A binder for this site has to cover a sheet of β-strands on which oily and aromatic side chains lie among polar and charged ones, and every polar group it strips of water needs a new partner. The target is an immunoglobulin V-set domain-containing protein from Carangaria, and the binder is a 67-residue helical minibinder.

Target sequence: MRHQIFIIAFLQGALVESLKEVPGYLGANVTLWSGADPSWKLSKIEWSVFSNNTWIATYRKGRTNIERISRYKGRLSLNISSGDLTIHNLTREDAMEYTVDLINTMKNGTVNKIKLKVMQRLKKPSVKKLVTASVEGGCFVVFDCSSQDQDVDLSWEVGPLTKTAYNMSNPDGKPGVLLAFLSTTQKPVHFTCTSSRTTERASNAVTAECDGKVKENMIA

Starting binder sequence: QNVDFTPEFLKILFEYPEKVAKEYQDEYPDRFQKLFDLKDKIKKGQTEYAEEFLRNFLILIRDIANQ

The predicted pose of the binder on its target:
């Protein structure tokens, strides 16, 4: 049992079965670290996808080939000292499991696997003025905020407000609508919509006041 | 979200939907009727309906503007 476990664990341990998820951003670059021992002099590097060992970047016998697969063409860099692969201008189709096979000059080998997750940076949310209406003593404004990104929270920050101003956001639990009433004595108010997920944020802002410049009941 | 229904705001709140209804009531007859029913309740002193009125009106404006 221990010899069987050693053989299996040695093959799997030498293969490094820690499936690490590496985040990359759409349109940006990502470096997949090979995990090579820094003391190794590499004689062979083979980066692949799929169980069929489709090679996308290779270093063999002093020769580098990074142009094998058309959808990666012109977008790969291979560091032959570290074995690291850089993918430039990431696409959604690059979100795959990658395998690197490394052999040093002493004919020792290792294999690592990396799962590349391609994410999209949050875009600025869109702010649209739905309604502008001048009334006695102030104005009524309605903003809509929307995001092209999925799985984001939308929030409004409004200020500075006096006692005679009013705002309400997200009136039906659906995100993105802000109602405000601003008195004619109210100084300009900043309306900031923020889209967020986890620790990422993106914002867009408008300023509004009531001085009679836009007095139409406009519903766009 | 704190809703502060000052007397000035309530006056505006009731007058503005009537202006919008002149253009859109025929497209959304049931939703405008709900708004006017809520307005009548608030005018009779049932001010607990003011937030429901405002919420329904904002949703209606958003839906009109996004057509």
């Amino acid at each position: 049992m221990r010899h069987q476990i050693f053989i299996i664990a040695f093959l799997q341990g030498a293969l490094v079965e820690s499936l690490k998820e590496v985040p990359g951003y759409l349109g940006a670059n990502v470096t997949l670290w090979s995990g090579a021992d820094p003391s190794w002099k590499l004689s062979k590097i083979e980066w692949s996808v799929f169980s069929n060992n489709t090679w996308i970047a290779t270093y063999r016998k002093g020769r580098t080939n990074i142009e094998r697969i058309s959808r990666y063409k012109g977008r790969l860099s291979l560091n032959i000292s570290s074995g690291d692969l850089t993918i430039h201008n990431l696409t959604r189709e690059d979100a795959m499991e990658y395998t690197v096979d490394l052999i040093n000059t002493m004919k020792n080998g290792t294999v690592n696997k990396i799962k590349l997750k391609v994410m999209q940076r949050l875009k600025k949310p869109s702010v649209k003025k739905l309604v502008t209406a001048s009334v006695e003593g102030g104005c009524f404004v309605v903003f809509d905020c929307s995001s092209q990104d999925q799985d984001v929270d939308l929030s409004w920050e409004v200020g500075p407000l006096t006692k005679t101003a009013y705002n309400m956001s997200n009136p039906d639990g659906k995100p993105g609508v802000l109602l405000a009433f601003l008195s004619t004595t109210q100084k300009p108010v900043h309306f900031t919509c923020t889209s967020s997920r986890t620790t990422e944020r993106a914002s867009n802002a408008v300023t509004a006041e009531c001085d009679g410049k836009v007095k139409e009941n406009m519903i766009a | 979200q704190n809703v502060d229904f000052t007397p000035e705001f309530l006056k505006i709140l009731f007058e503005y939907p009537e202006k919008v209804a002149k253009e859109y009531q025929d497209e959304y007859p049931d939703r405008f009727q709900k708004l006017f029913d809520l307005k009548d309740k608030i005018k009779k002193g049932q001010t607990e309906y003011a937030e429901e009125f405002l919420r329904n009106f904002l949703i209606l404006i958003r839906d009109i503007a996004n057509q």

All structures and binding changes here are computed, with none measured in the lab. Each variant is made from the parent, meaning the best design so far, and compared with it. Residues numbered above 100 belong to the target, and the others named belong to the binder.

## Variant 1

Problem: How, does Y16N change binding to the target?

Solution: It erodes predicted binding, so the parent stays. In the binder's first helix, Tyr16 rests against target Val131, Ala133 and Phe140. The variant cannot be placed reliably, but small, polar asparagine is probably a poor cover for that oily patch.

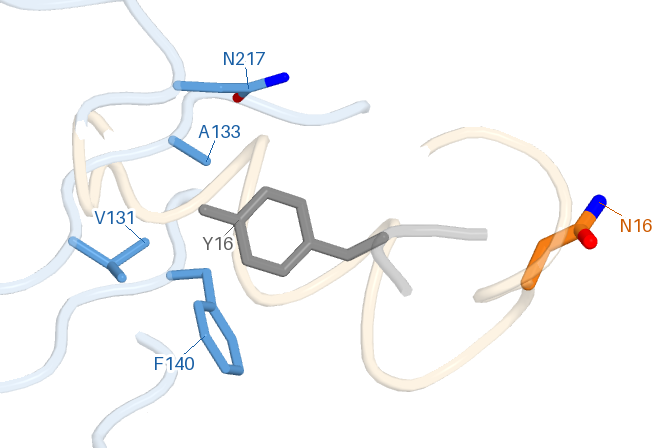
Y16N laid onto the parent's pose, with the old side chain gray, the new one orange, and target Val131, Ala133, Phe140 and Asn217 blue. Only one of the repeated predictions is pictured each time, with dashes for its possible hydrogen bonds; the text follows the consensus of the predictions, so the two can differ.

## Variant 2

Problem: Does I61M leave the binder's affinity intact?

Solution: No, predicted affinity drops, and the swap is discarded. Ile61, in the third helix, lies against target Val131. Methionine yields no trustworthy binding arrangement, perhaps because its flexible chain fits less snugly than branched isoleucine.

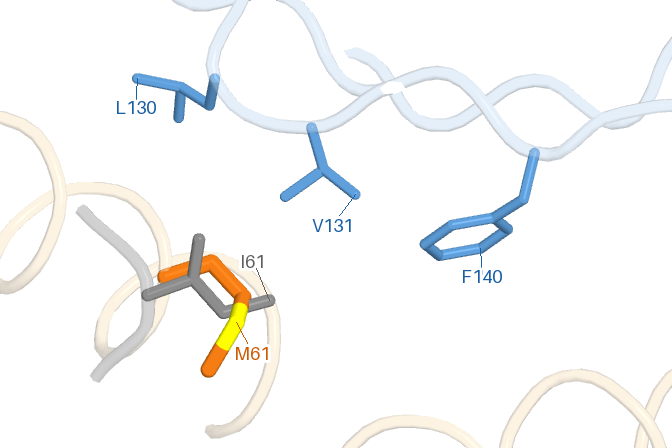
I61M beside target Leu130, Val131 and Phe140.

## Variant 3

Problem: Could Y16F strengthen the binder's hold on the target?

Solution: Yes, predicted binding rises sharply, and this variant becomes the parent. Phe16 keeps tyrosine's contacts with target Val131, Ala133 and Phe140 and adds Val142 and Leu179. Shedding the hydroxyl, which is costly to bury, plausibly lets the ring settle further into the nonpolar patch.

Elsewhere, binder Lys19 gains a hydrogen bond to the backbone of target Ser134, Leu58 reaches Val177, and Ile61 reaches Leu130.

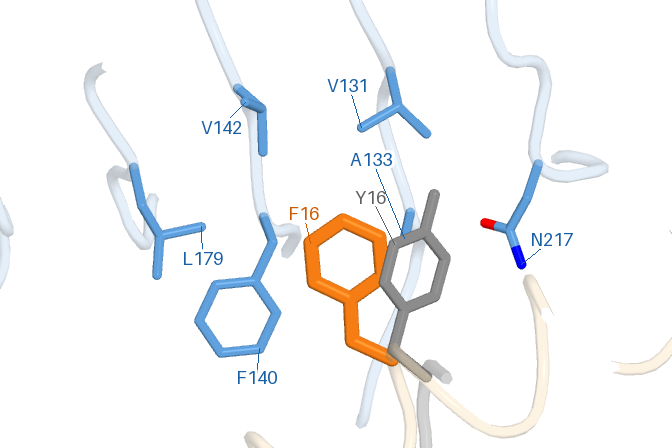
Y16F among target Val131, Ala133, Phe140, Val142 and Leu179.

## Variant 4

Problem: What does Q46G do to binding?

Solution: It weakens modelled binding and is dropped. Neither residue at this loop position touches the target consistently, yet binder Leu13 loses target Phe140, and Glu15 no longer sits near Glu136. Local contacts do not explain this, though glycine may loosen the loop.

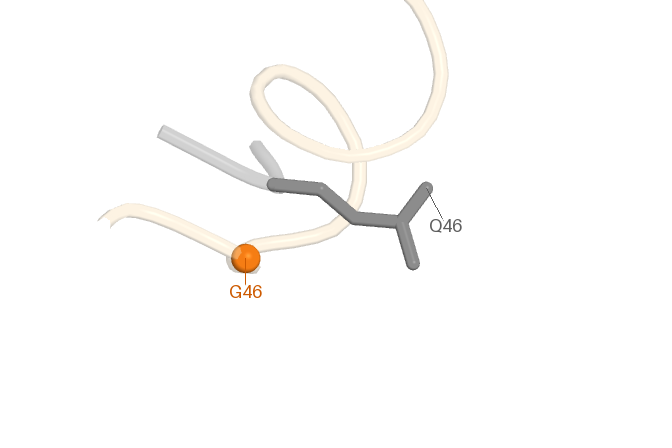
Q46G, with no target residue near enough to draw.

## Variant 5

Problem: Is affinity preserved with E15D?

Solution: No, computed affinity falls, so Glu15 stays. In the first helix, it leans on target Val135 despite the like charge of nearby Glu136. Asp15 makes no lasting contact, and binder Leu58 loses target Met168. The shorter side chain probably lacks the reach.

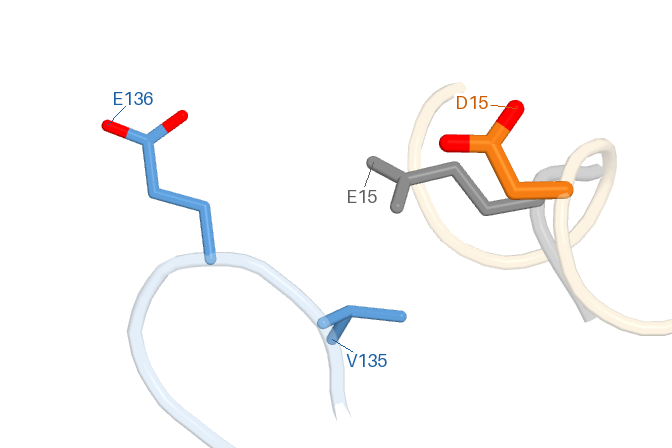
E15D near target Val135 and Glu136.

## Variant 6

Problem: Could I12K/K43Q boost binding?

Solution: Yes, binding is predicted to improve, and both swaps enter the parent. In the first helix, Ile12 touches target Val135 and Phe140, whereas Lys12 touches Phe140 and Phe181, perhaps laying its carbon chain along the rings with its charge in water. Position 43, in the second helix, has no persistent target contact before or after.

Binder Val3 gains target Lys163, Thr164 and a backbone-to-backbone hydrogen bond with Ala165, while Arg62 loses Leu130. Since the swaps arrive together, neither can take sole credit.

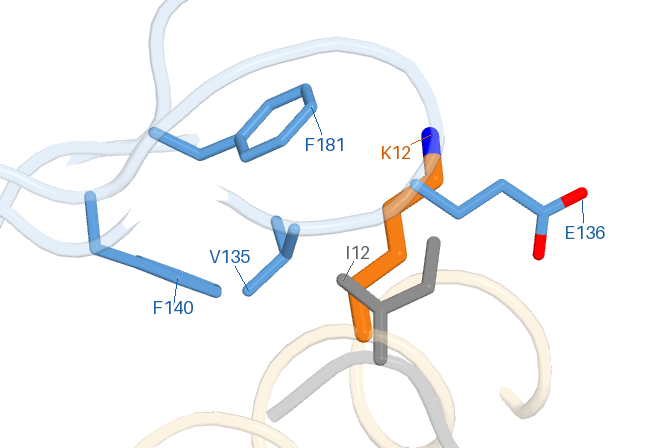
I12K with target Val135, Glu136, Phe140 and Phe181.

## Variant 7

Problem: How does D4N/K12R change binding?

Solution: It lowers predicted binding, and neither swap is kept. Loop position 4 only grazes target Lys163 either way. Arg12 retains Phe140 and Phe181 and adds a hydrogen bond to the Glu136 backbone, while binder Glu23 gains Met218 and Arg62 bonds to Asn170.

However, binder Gln1 loses its hydrogen bond to the Trp156 backbone, Val3 loses Lys163, and Arg55 loses Tyr166. These losses may outweigh the gains, and either swap could be responsible.

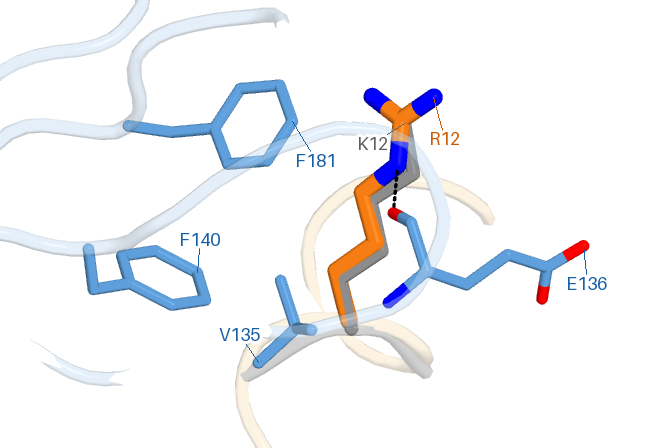
K12R with target Val135, Glu136, Phe140 and Phe181.

## Variant 8

Problem: Does F9D leave affinity intact?

Solution: No, predicted affinity falls steeply, and the parent stands. Phe9, in the first helix, meets target Phe140, while the variant has no dependable docked position. Aspartate removes the ring and presumably puts a charge against a nonpolar surface.

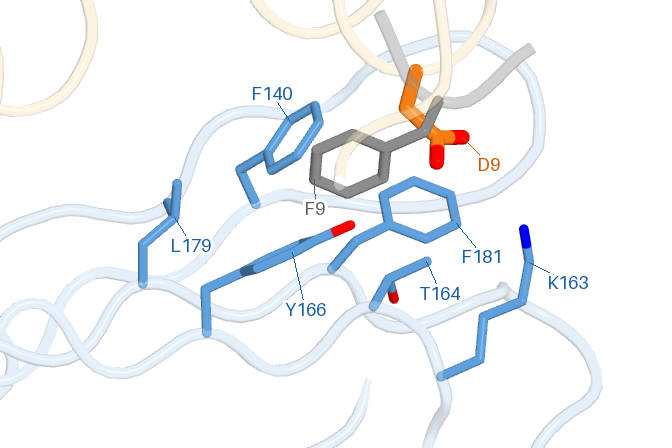
F9D with target residues including Phe140, Tyr166, Leu179 and Phe181.

## Variant 9

Problem: Could Y24R tighten binding?

Solution: No, modelled binding stays about level, and Tyr24 remains. This first-helix ring rests on target Ile219, whereas arginine hydrogen-bonds to that residue's backbone. One interaction seems to stand in for the other, although binder Gln1 loses its bond to Trp156.

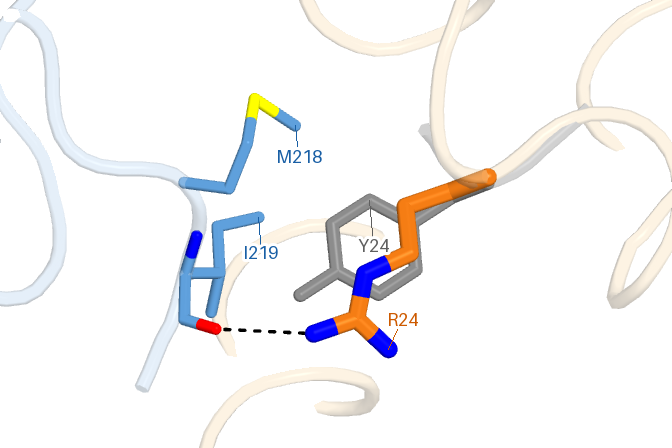
Y24R beside target Met218 and Ile219.

## Variant 10

Problem: What effect does E23A have on binding?

Solution: It erodes computed binding and is set aside. Both side chains at this first-helix position merely brush target Asn217, so local contacts offer no explanation. Further away, binder Val3 loses Lys163 and Thr164, and Glu15 loses its hydrogen bond to the Glu136 backbone.

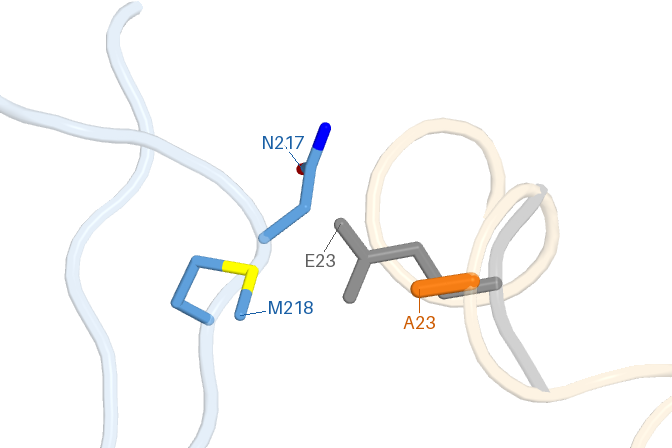
E23A near target Asn217 and Met218.

## Variant 11

Problem: Is affinity preserved with K12Q?

Solution: Yes, predicted affinity is about the same, and the parent keeps Lys12. Gln12 still lies against target Phe140 and Phe181 and adds a hydrogen bond to the Glu136 backbone, while binder Glu23 gains Met218. This suggests that position 12 does not need a positive charge.

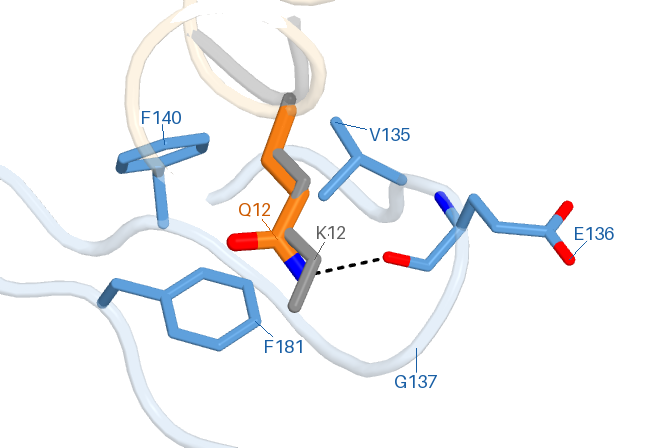
K12Q with target Val135, Glu136, Gly137, Phe140 and Phe181.

## Variant 12

Problem: Could V3A/I61L strengthen binding?

Solution: No, expected binding is far weaker, and the pair is rejected. Val3, in the N-terminal loop, lies along target Lys163 through Tyr166 and bonds to the Ala165 backbone, but Ala3 only skims that stretch. Ile61 touches target Leu130, Val131, Val142 and Ile219, of which Leu61 keeps only Val131.

Binder Gln1 also loses its bond to Trp156, and Arg55 loses Tyr166 and its bond to the Ser169 backbone. Both swapped positions appear to fit less well, but their effects cannot be separated.

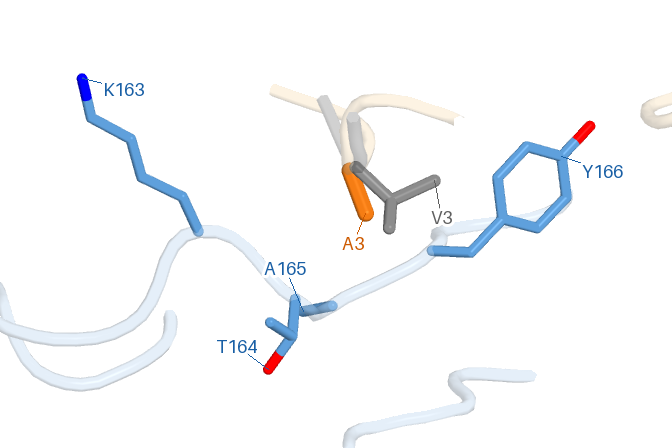
V3A alongside target Lys163, Thr164, Ala165 and Tyr166.

## Variant 13

Problem: How does K12H alter binding?

Solution: It greatly weakens predicted binding, so Lys12 stays. His12 keeps target Phe140 but trades Phe181 for Val135 and Glu136. Binder Val20 gains Ile219, while Val3 loses Lys163 and Thr164 and Gln1 loses its bond to Trp156. A rigid ring may be unable to follow the path that flexible lysine and glutamine take across both phenylalanines.

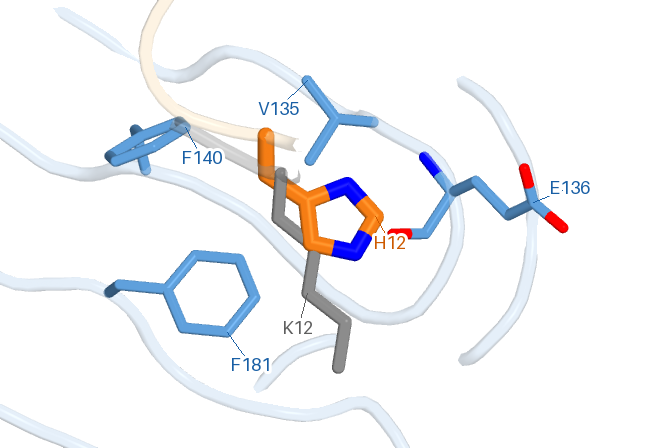
K12H with target Val135, Glu136, Phe140 and Phe181.

## Variant 14

Problem: Does D4E/F5P leave affinity intact?

Solution: No, computed affinity plunges, and both swaps are dropped. In the parent's N-terminal loop, Asp4 hardly reaches target Lys163 and Phe5 has no regular target partner. The variant's placement is uncertain, so contacts cannot explain the loss. Proline might distort the loop, but D4E could also contribute.

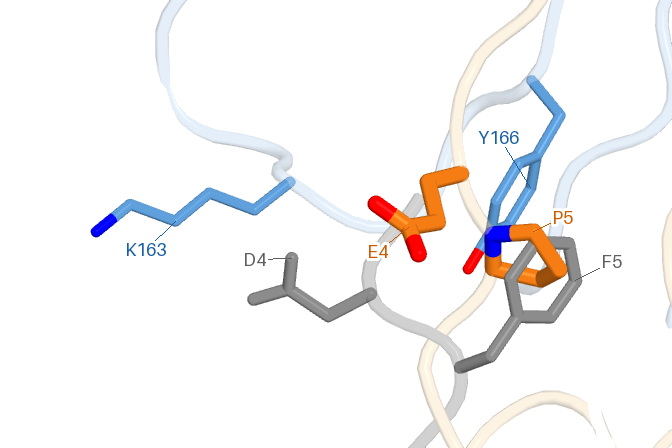
D4E/F5P near target Lys163 and Tyr166.

## Variant 15

Problem: Could N2Y boost binding?

Solution: No, it is predicted to reduce binding, and the parent is retained. In the N-terminal loop, Asn2 grazes target Lys163 and Ala165, and Tyr2 touches Ala165 and Asn167 just as lightly. Binder Val3 loses Lys163, and Arg55 loses Tyr166 and its bond to Ser169. The bulky ring may unsettle these contacts while adding little itself.

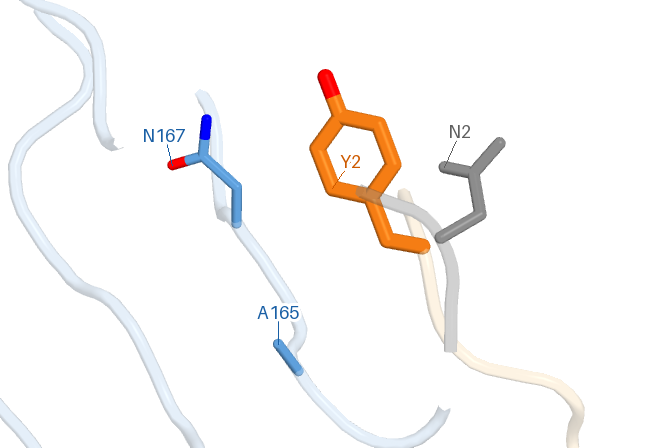
N2Y near target Ala165 and Asn167.

## What this target wants

The best design overall is variant 6, which carries I12K/Y16F/K43Q. Its interface is modelled with confidence, and its predicted binding is far better than the starting binder's.

Final binder sequence: QNVDFTPEFLKKLFEFPEKVAKEYQDEYPDRFQKLFDLKDKIQKGQTEYAEEFLRNFLILIRDIANQ

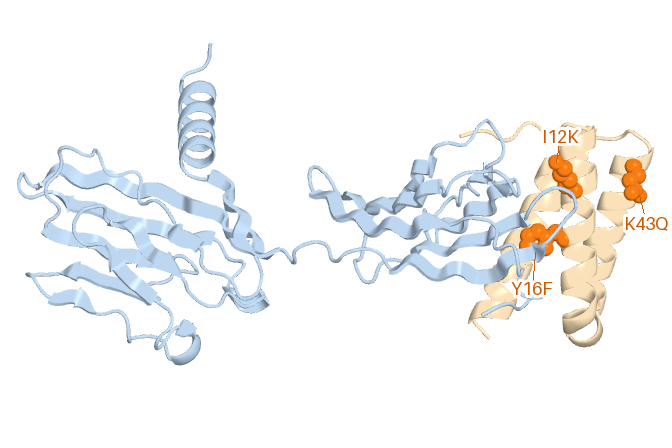
The final complex, with the target pale blue, the binder pale orange, and side chains changed from the start as orange spheres.

The predictions favor a closely fitted nonpolar core. Binder Phe16 covers the target patch around Val131, Phe140 and Val142 better than tyrosine, Phe9 adds a ring against Phe140, and branched Ile61 meets Leu130 and Val131. Leu54 and Leu58 extend the core over target Tyr166, though neither is varied here.

At the rim, they favor glutamate's reach at position 15 and flexible lysine or glutamine at 12, and they accept tyrosine or arginine at 24. Val3 along the target backbone at Ala165 also looks worth preserving, as does Gln1's hydrogen bond, though that bond can be lost with little effect.

They disfavor small polar or charged residues in the core, methionine at 61, histidine at 12 and tyrosine at 2. They also disfavor trimming Glu23 or Gln46, although those side chains make little or no contact with the target.